An aspartate in a loop of the target, the ancillary SecYEG translocon subunit, offers a binder a polar handhold right beside a stretch of hydrophobic side chains. The binder here is a helical miniprotein of 66 residues. Structures and outcomes alike come from computer prediction, with nothing measured in a lab.

Target sequence: MKDFELFEQTVMTHPVDLEKIRVLLGSIKRNNINDGYSKLSSLIAANVFQEHFLFDEAKNELIWLSNVSKYNLFQYIAKLRLSNVFVNMSEYDKALECLKNPPKSFESLFDNSRGDVFFAQGKLSKAIENWKLSLNNMDKNDPLFKIIQLKIDSCN

Starting binder: MTIDEFEEKLDEKLEKAEKPSGLSALEDAIDEVLSQDEEFKEKFKKEFGEIDGFSFSSFIKQLFIS

That aspartate, Asp142, hydrogen-bonds to the start of the binder's helix 2. Helix 1 runs past the target's Lys39, Tyr71 and Leu73, helix 3 meets its Phe4 and Tyr37, and helix 4 covers its Ile44 and Ile77. Each variant is built from the running best, initially this design, and compared with it.

The variant with E7T, L23F, S24K and E47V is predicted to impair binding. Thr7 cannot make the salt bridge from Glu7 to target Lys39, and the binder's Asp4 loses its bridge too. Lys24 and Val47 give up side-chain hydrogen bonds to target Asp142 and Tyr37, while Phe23 keeps the leucine's contacts. Lost charge pairing is a plausible cause, though no mutation is tested alone.

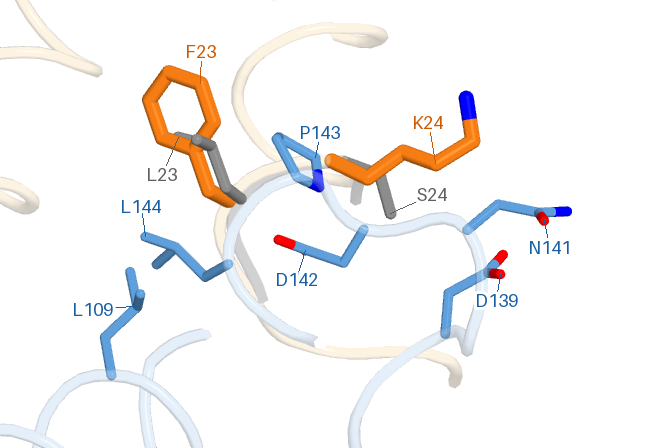
L23F and S24K, with old side chains gray, new ones orange, and target residues, including Asp142, Pro143 and Leu144, blue. Each close-up shows one of several predicted models, with close polar atoms joined by dashes; the text follows the consensus of the predictions, so the two can differ.

Combining E7T, L14K and E47M scores far below the running best. The binder cannot be placed reliably, so there are no new contacts to read. The mutations remove the glutamates that engaged target Lys39 and Tyr37, and put a charge where Leu14 rested against target Ser105.

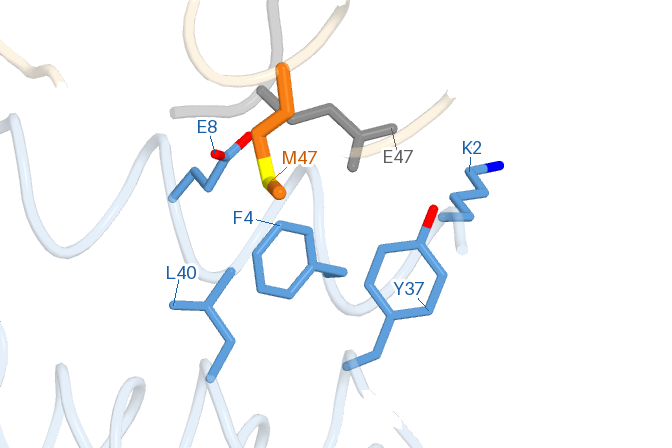
E47M near target Phe4, Tyr37 and Leu40.

E8K, E27T, L63Y and I65L together are predicted to improve binding, and become part of the running best. On helix 4, Tyr63 stays against target Arg81, while residue 65 moves from target Ile147 to Pro143 and Leu144. Lys8 touches target Tyr71 as the glutamate did, and position 27 still has no stable partner. A better fit of helix 4 may account for the gain.

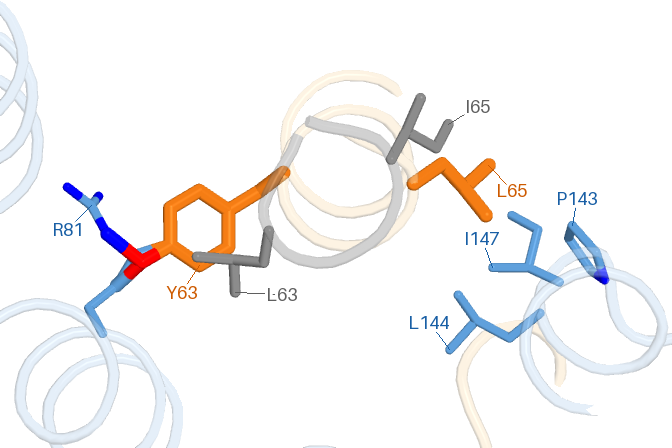
L63Y and I65L near target Arg81, Pro143, Leu144 and Ile147, with the old binder laid onto the new pose.

Adding A17G, K61E and F64L is predicted to be beneficial, and all three carry forward. Phe64 reached target Leu80, Leu109 and Leu144, whereas the smaller Leu64 settles on Ile77. The binder's Tyr63 now touches that isoleucine too, and its backbone hydrogen-bonds to target Arg81. Gly17 has no lasting contact and Glu61 only grazes target Pro143, so a reseated helix 4 is one possible explanation.

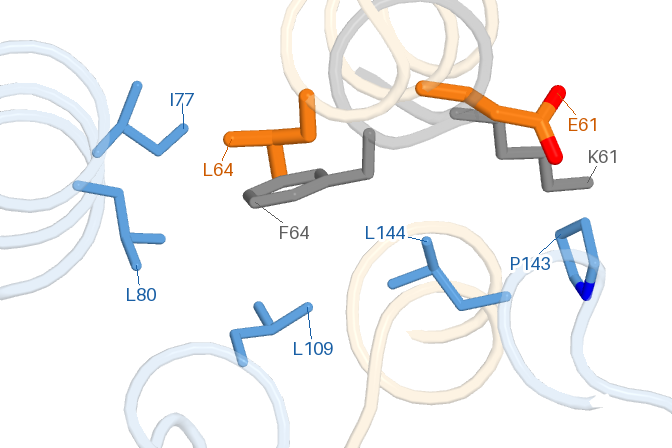
F64L and K61E near target Ile77, Leu80, Leu109 and Pro143.

The pair K43L and F48M is predicted to be neutral and is not kept. Phe48, at this stage against target Glu8, gives way to a methionine that also reaches target Phe4, while binder position 43 remains at the fringe. The binder's Tyr63 loses some packing, so gains and losses may cancel.

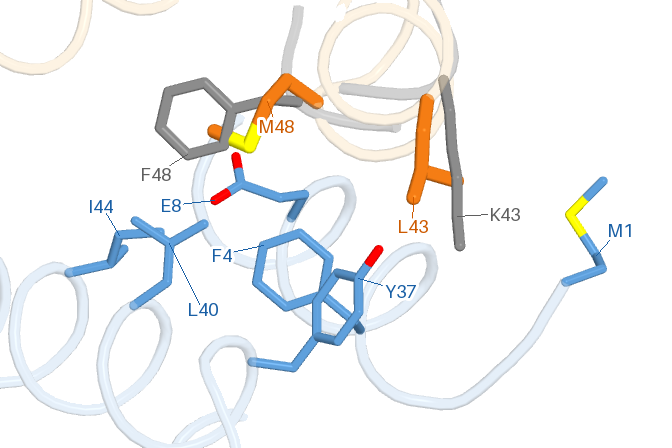
F48M and K43L near target Phe4, Glu8 and Tyr37.

With L26Y and Y63E, binding is predicted to weaken sharply. The new contacts look attractive: Tyr26 hydrogen-bonds to target Ser105, and Glu63 forms a salt bridge with target Arg81. However, the packing of Tyr63 against target Asn47 and Ile77 disappears, as does a hydrogen bond from binder Ser21 to target Asn137. Polar groups must shed water to pair up, and these may not repay what they displace.

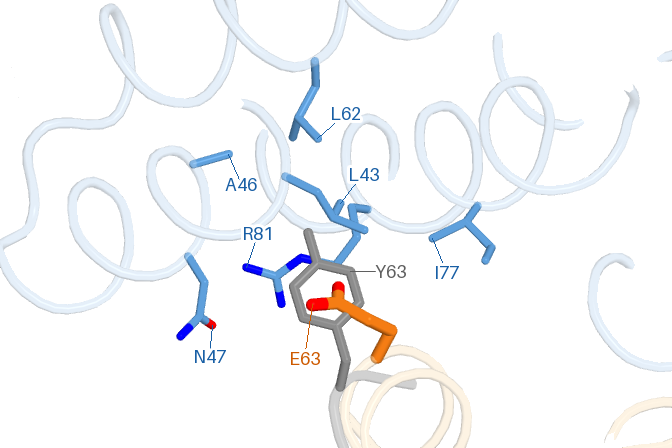
Y63E near target Leu43, Asn47, Ile77 and Arg81.

F6A, F59M and L64I are predicted to be highly deleterious as a set, and yield no dependable model of the complex. Phe59 had covered target Leu43 and Ile44, Leu64 had met target Ile77, and Phe6 had only brushed target Leu73. Removing two aromatic rings might undermine the binder's own core as well as its interface.

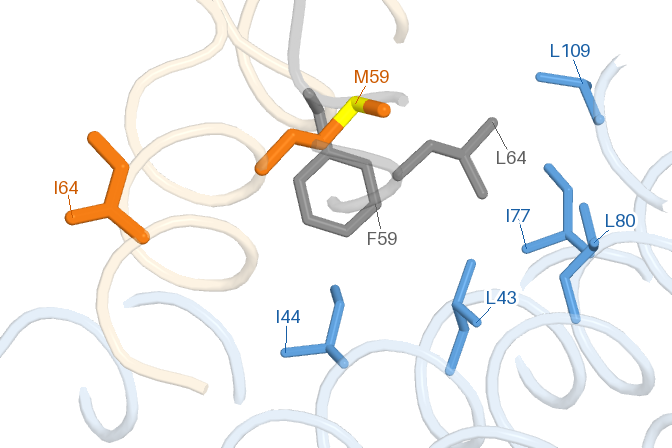
L64I and F59M near target Leu43, Ile44 and Ile77, with the variant laid onto the earlier design's pose.

The variant carrying L23V and F48L scores above the running best and replaces it. Val23 preserves the backbone hydrogen bond to target Asp142 and the packing on Pro143 and Leu144. Residue 48 turns from target Glu8 to Phe4, a more natural partner for a nonpolar side chain. The binder's Ser21 also trades a bond to target Asn137 for bonds to Ser105, Glu107 and Ser108. Either mutation could be responsible.

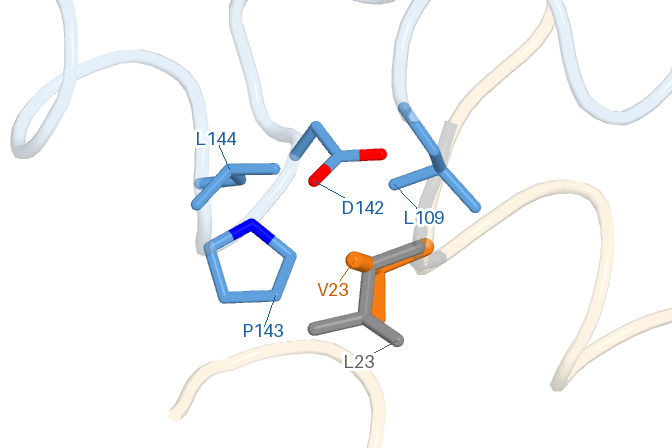
L23V near target Asp142, Pro143 and Leu144.

L10A, D11K and G22S are predicted to impair binding severely. Ala10 hardly reaches target Leu73, which the leucine covered, and Lys11 loses the aspartate's hydrogen bond to the backbone of target Asn72. Residue 22 switches from target Ser108 to Asp142, and neighbouring Ser21 loses bonds to target Ser108 and Asn137. The damage could lie in helix 1, the loop or both.

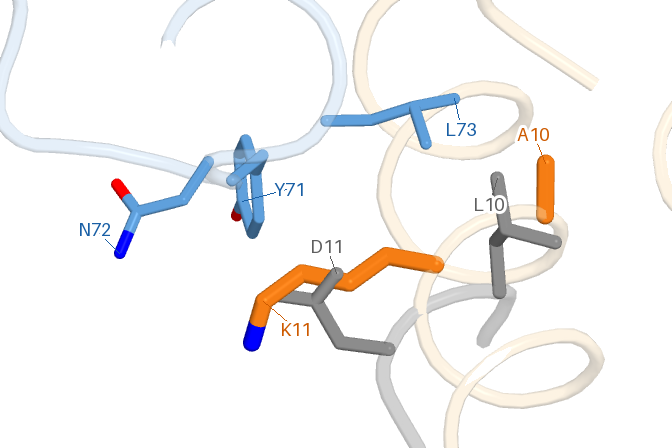
D11K and L10A near target Tyr71, Asn72 and Leu73.

Introducing S24N, I30F, E47V and F56L is predicted to be very harmful. Asn24 and Val47 lack the side-chain hydrogen bonds their predecessors made to target Asp142 and Tyr37. Leu56 loses the hold Phe56 had on target Leu40 and Leu73, and the new contact between Phe30 and target Leu73 apparently cannot compensate.

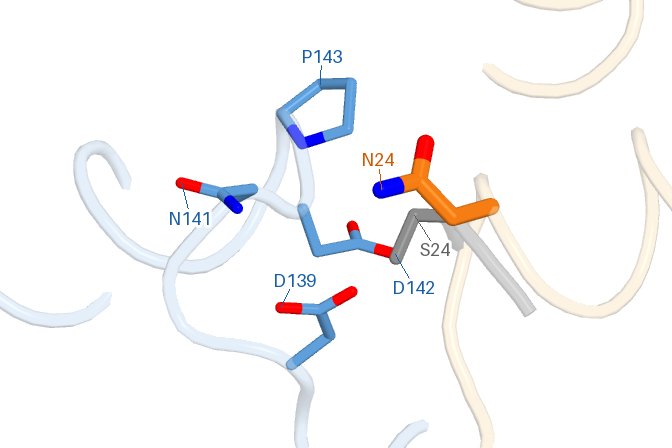
S24N near target Asp139, Asn141 and Asp142.

A variant with I3V, F6S and L48M scores far below the running best, and its placement is uncertain. Ile3 had rested on target Gly36 and Tyr37, and Leu48 on target Phe4. Both variants that shrink the binder's Phe6 lose a reliable pose, hinting at a structural role for that ring, though neither isolates it.

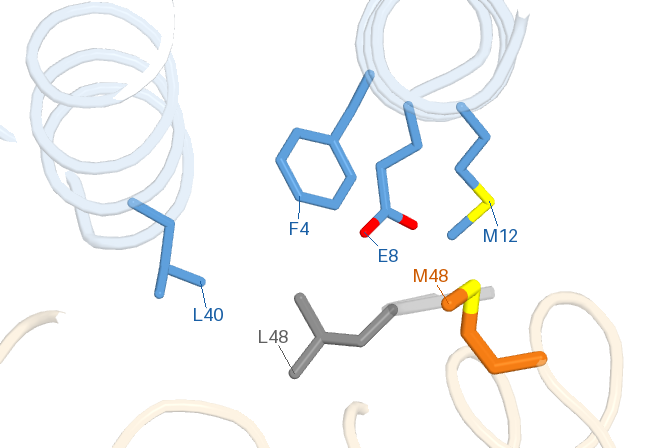
L48M near target Phe4, Glu8 and Leu40, with the variant laid onto the earlier design's pose.

On its own, F44L is predicted to strengthen binding, and it is kept. Phe44 on helix 3 touched target Leu40, whereas Leu44 makes no steady contact, and nearby Glu47 on the binder gains packing against target Phe4. The credit belongs to this mutation, but the contacts do not fully explain it. Perhaps less bulk lets the helix settle.

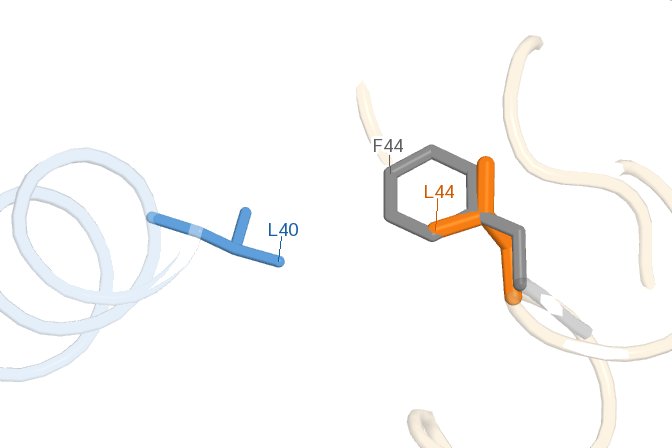
F44L near target Leu40.

D4K, E47R and Y63F are predicted to weaken binding greatly. Lys4 abolishes the aspartate's salt bridge with target Lys39, and Arg47 loses the hydrogen bond to target Tyr37. Phe63 keeps the tyrosine's partners, although the binder's Leu64 slips off target Ile77. The charge reversal at position 4 is a reasonable suspect.

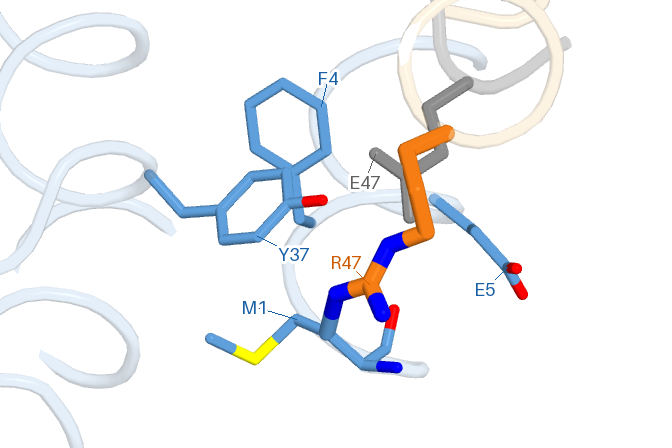
E47R near target Met1, Phe4, Glu5 and Tyr37.

Pairing L48E with E61I is predicted to be strongly deleterious. Leu48 had lain against target Phe4 and Leu40, but Glu48 abandons both and only skims target Glu8, a like charge. Ile61 loses just a faint touch on target Pro143, so placing a carboxylate at a hydrophobic patch seems the likelier problem.

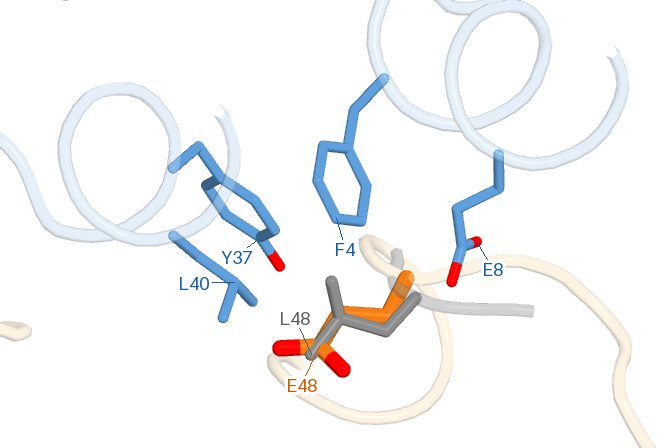
L48E near target Phe4, Glu8 and Leu40, with the old binder laid onto the new pose.

Together, S24K, E47K and F54E are predicted to be harmless, and the running best stays unchanged. Lys24 loses the serine's side-chain bond to target Asp142 but keeps the backbone bond and reaches Asp139 and Asn141. Lys47 loses the bond to target Tyr37 while removing a like-charge encounter with target Glu5. Position 54 stays off the interface. Neither lost hydrogen bond therefore appears essential.

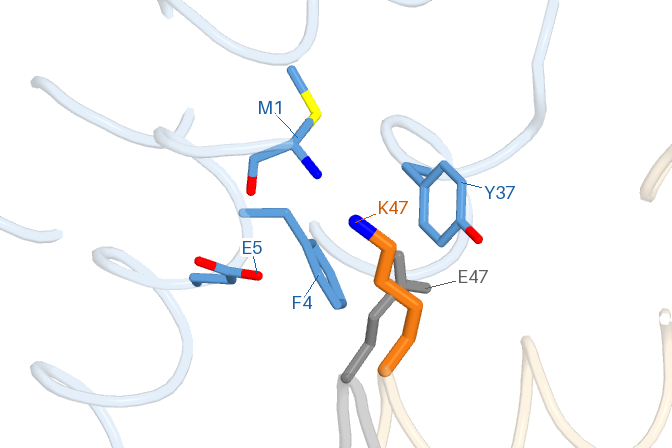
E47K near target Phe4, Glu5 and Tyr37.

A25L with K43P scores far below the running best and gives no trustworthy pose. Ala25 and Lys43 had only glancing contact with target Asp142 and Tyr37, so lost contacts explain little. Proline may break helix 3, or the larger leucine may crowd the start of helix 2.

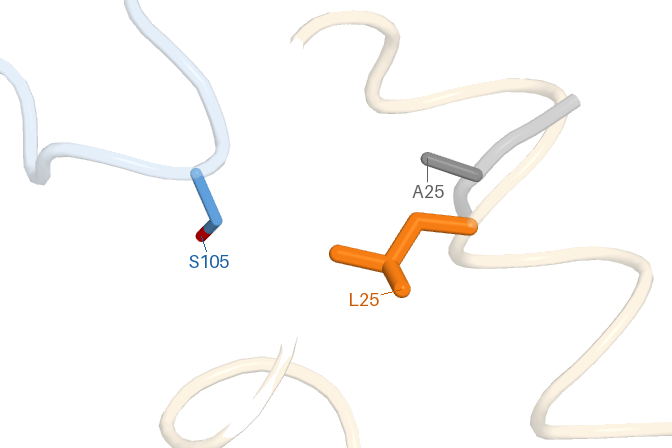
A25L near target Ser105.

The best design overall is the one completed by F44L, which also carries E8K, A17G, L23V, E27T, F48L, K61E, L63Y, F64L and I65L. It is predicted to bind far better than the start, with a confidently modelled interface.

Final binder: MTIDEFEKKLDEKLEKGEKPSGVSALTDAIDEVLSQDEEFKEKLKKELGEIDGFSFSSFIEQYLLS

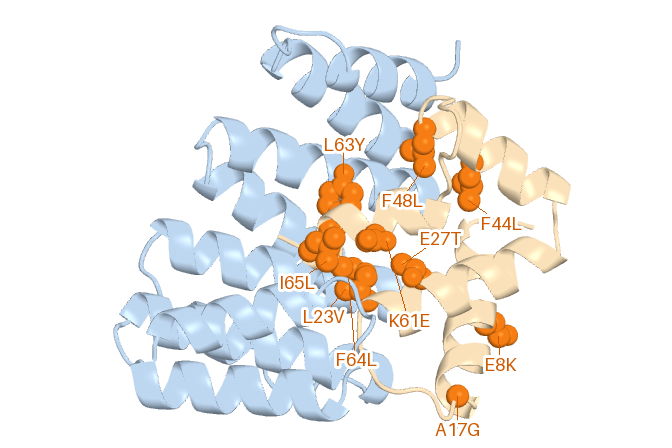
The final complex, with the target pale blue, the binder pale orange, and side chains that differ from the start as orange spheres.

The predictions favor a binder that combines polar anchors with well-fitted hydrophobic side chains, although most of the evidence comes from grouped mutations. On helix 1, that means acids at 4 and 7 for target Lys39, leucine at 10 for target Leu73, and aspartate at 11 for the backbone of target Asn72. In the following loop, Ser21 and Gly22 bond around target Ser108. The backbone at 23 and 24 holds target Asp142, with valine at 23 and some freedom of side chain at 24.

On helices 3 and 4, the favored pattern is leucine at 48 for target Phe4 and Leu40, leucine over phenylalanine at 44, and phenylalanine at 59 for target Leu40 and Ile44. Ile60 and Leu64 suit target Ile77, and Tyr63 suits target Leu43 and Asn47. The predictions argue against removing the acids that face target Lys39, putting glutamate at binder positions 48 or 63, shrinking the binder's Phe6, Leu10 or Phe56, and placing proline within helix 3.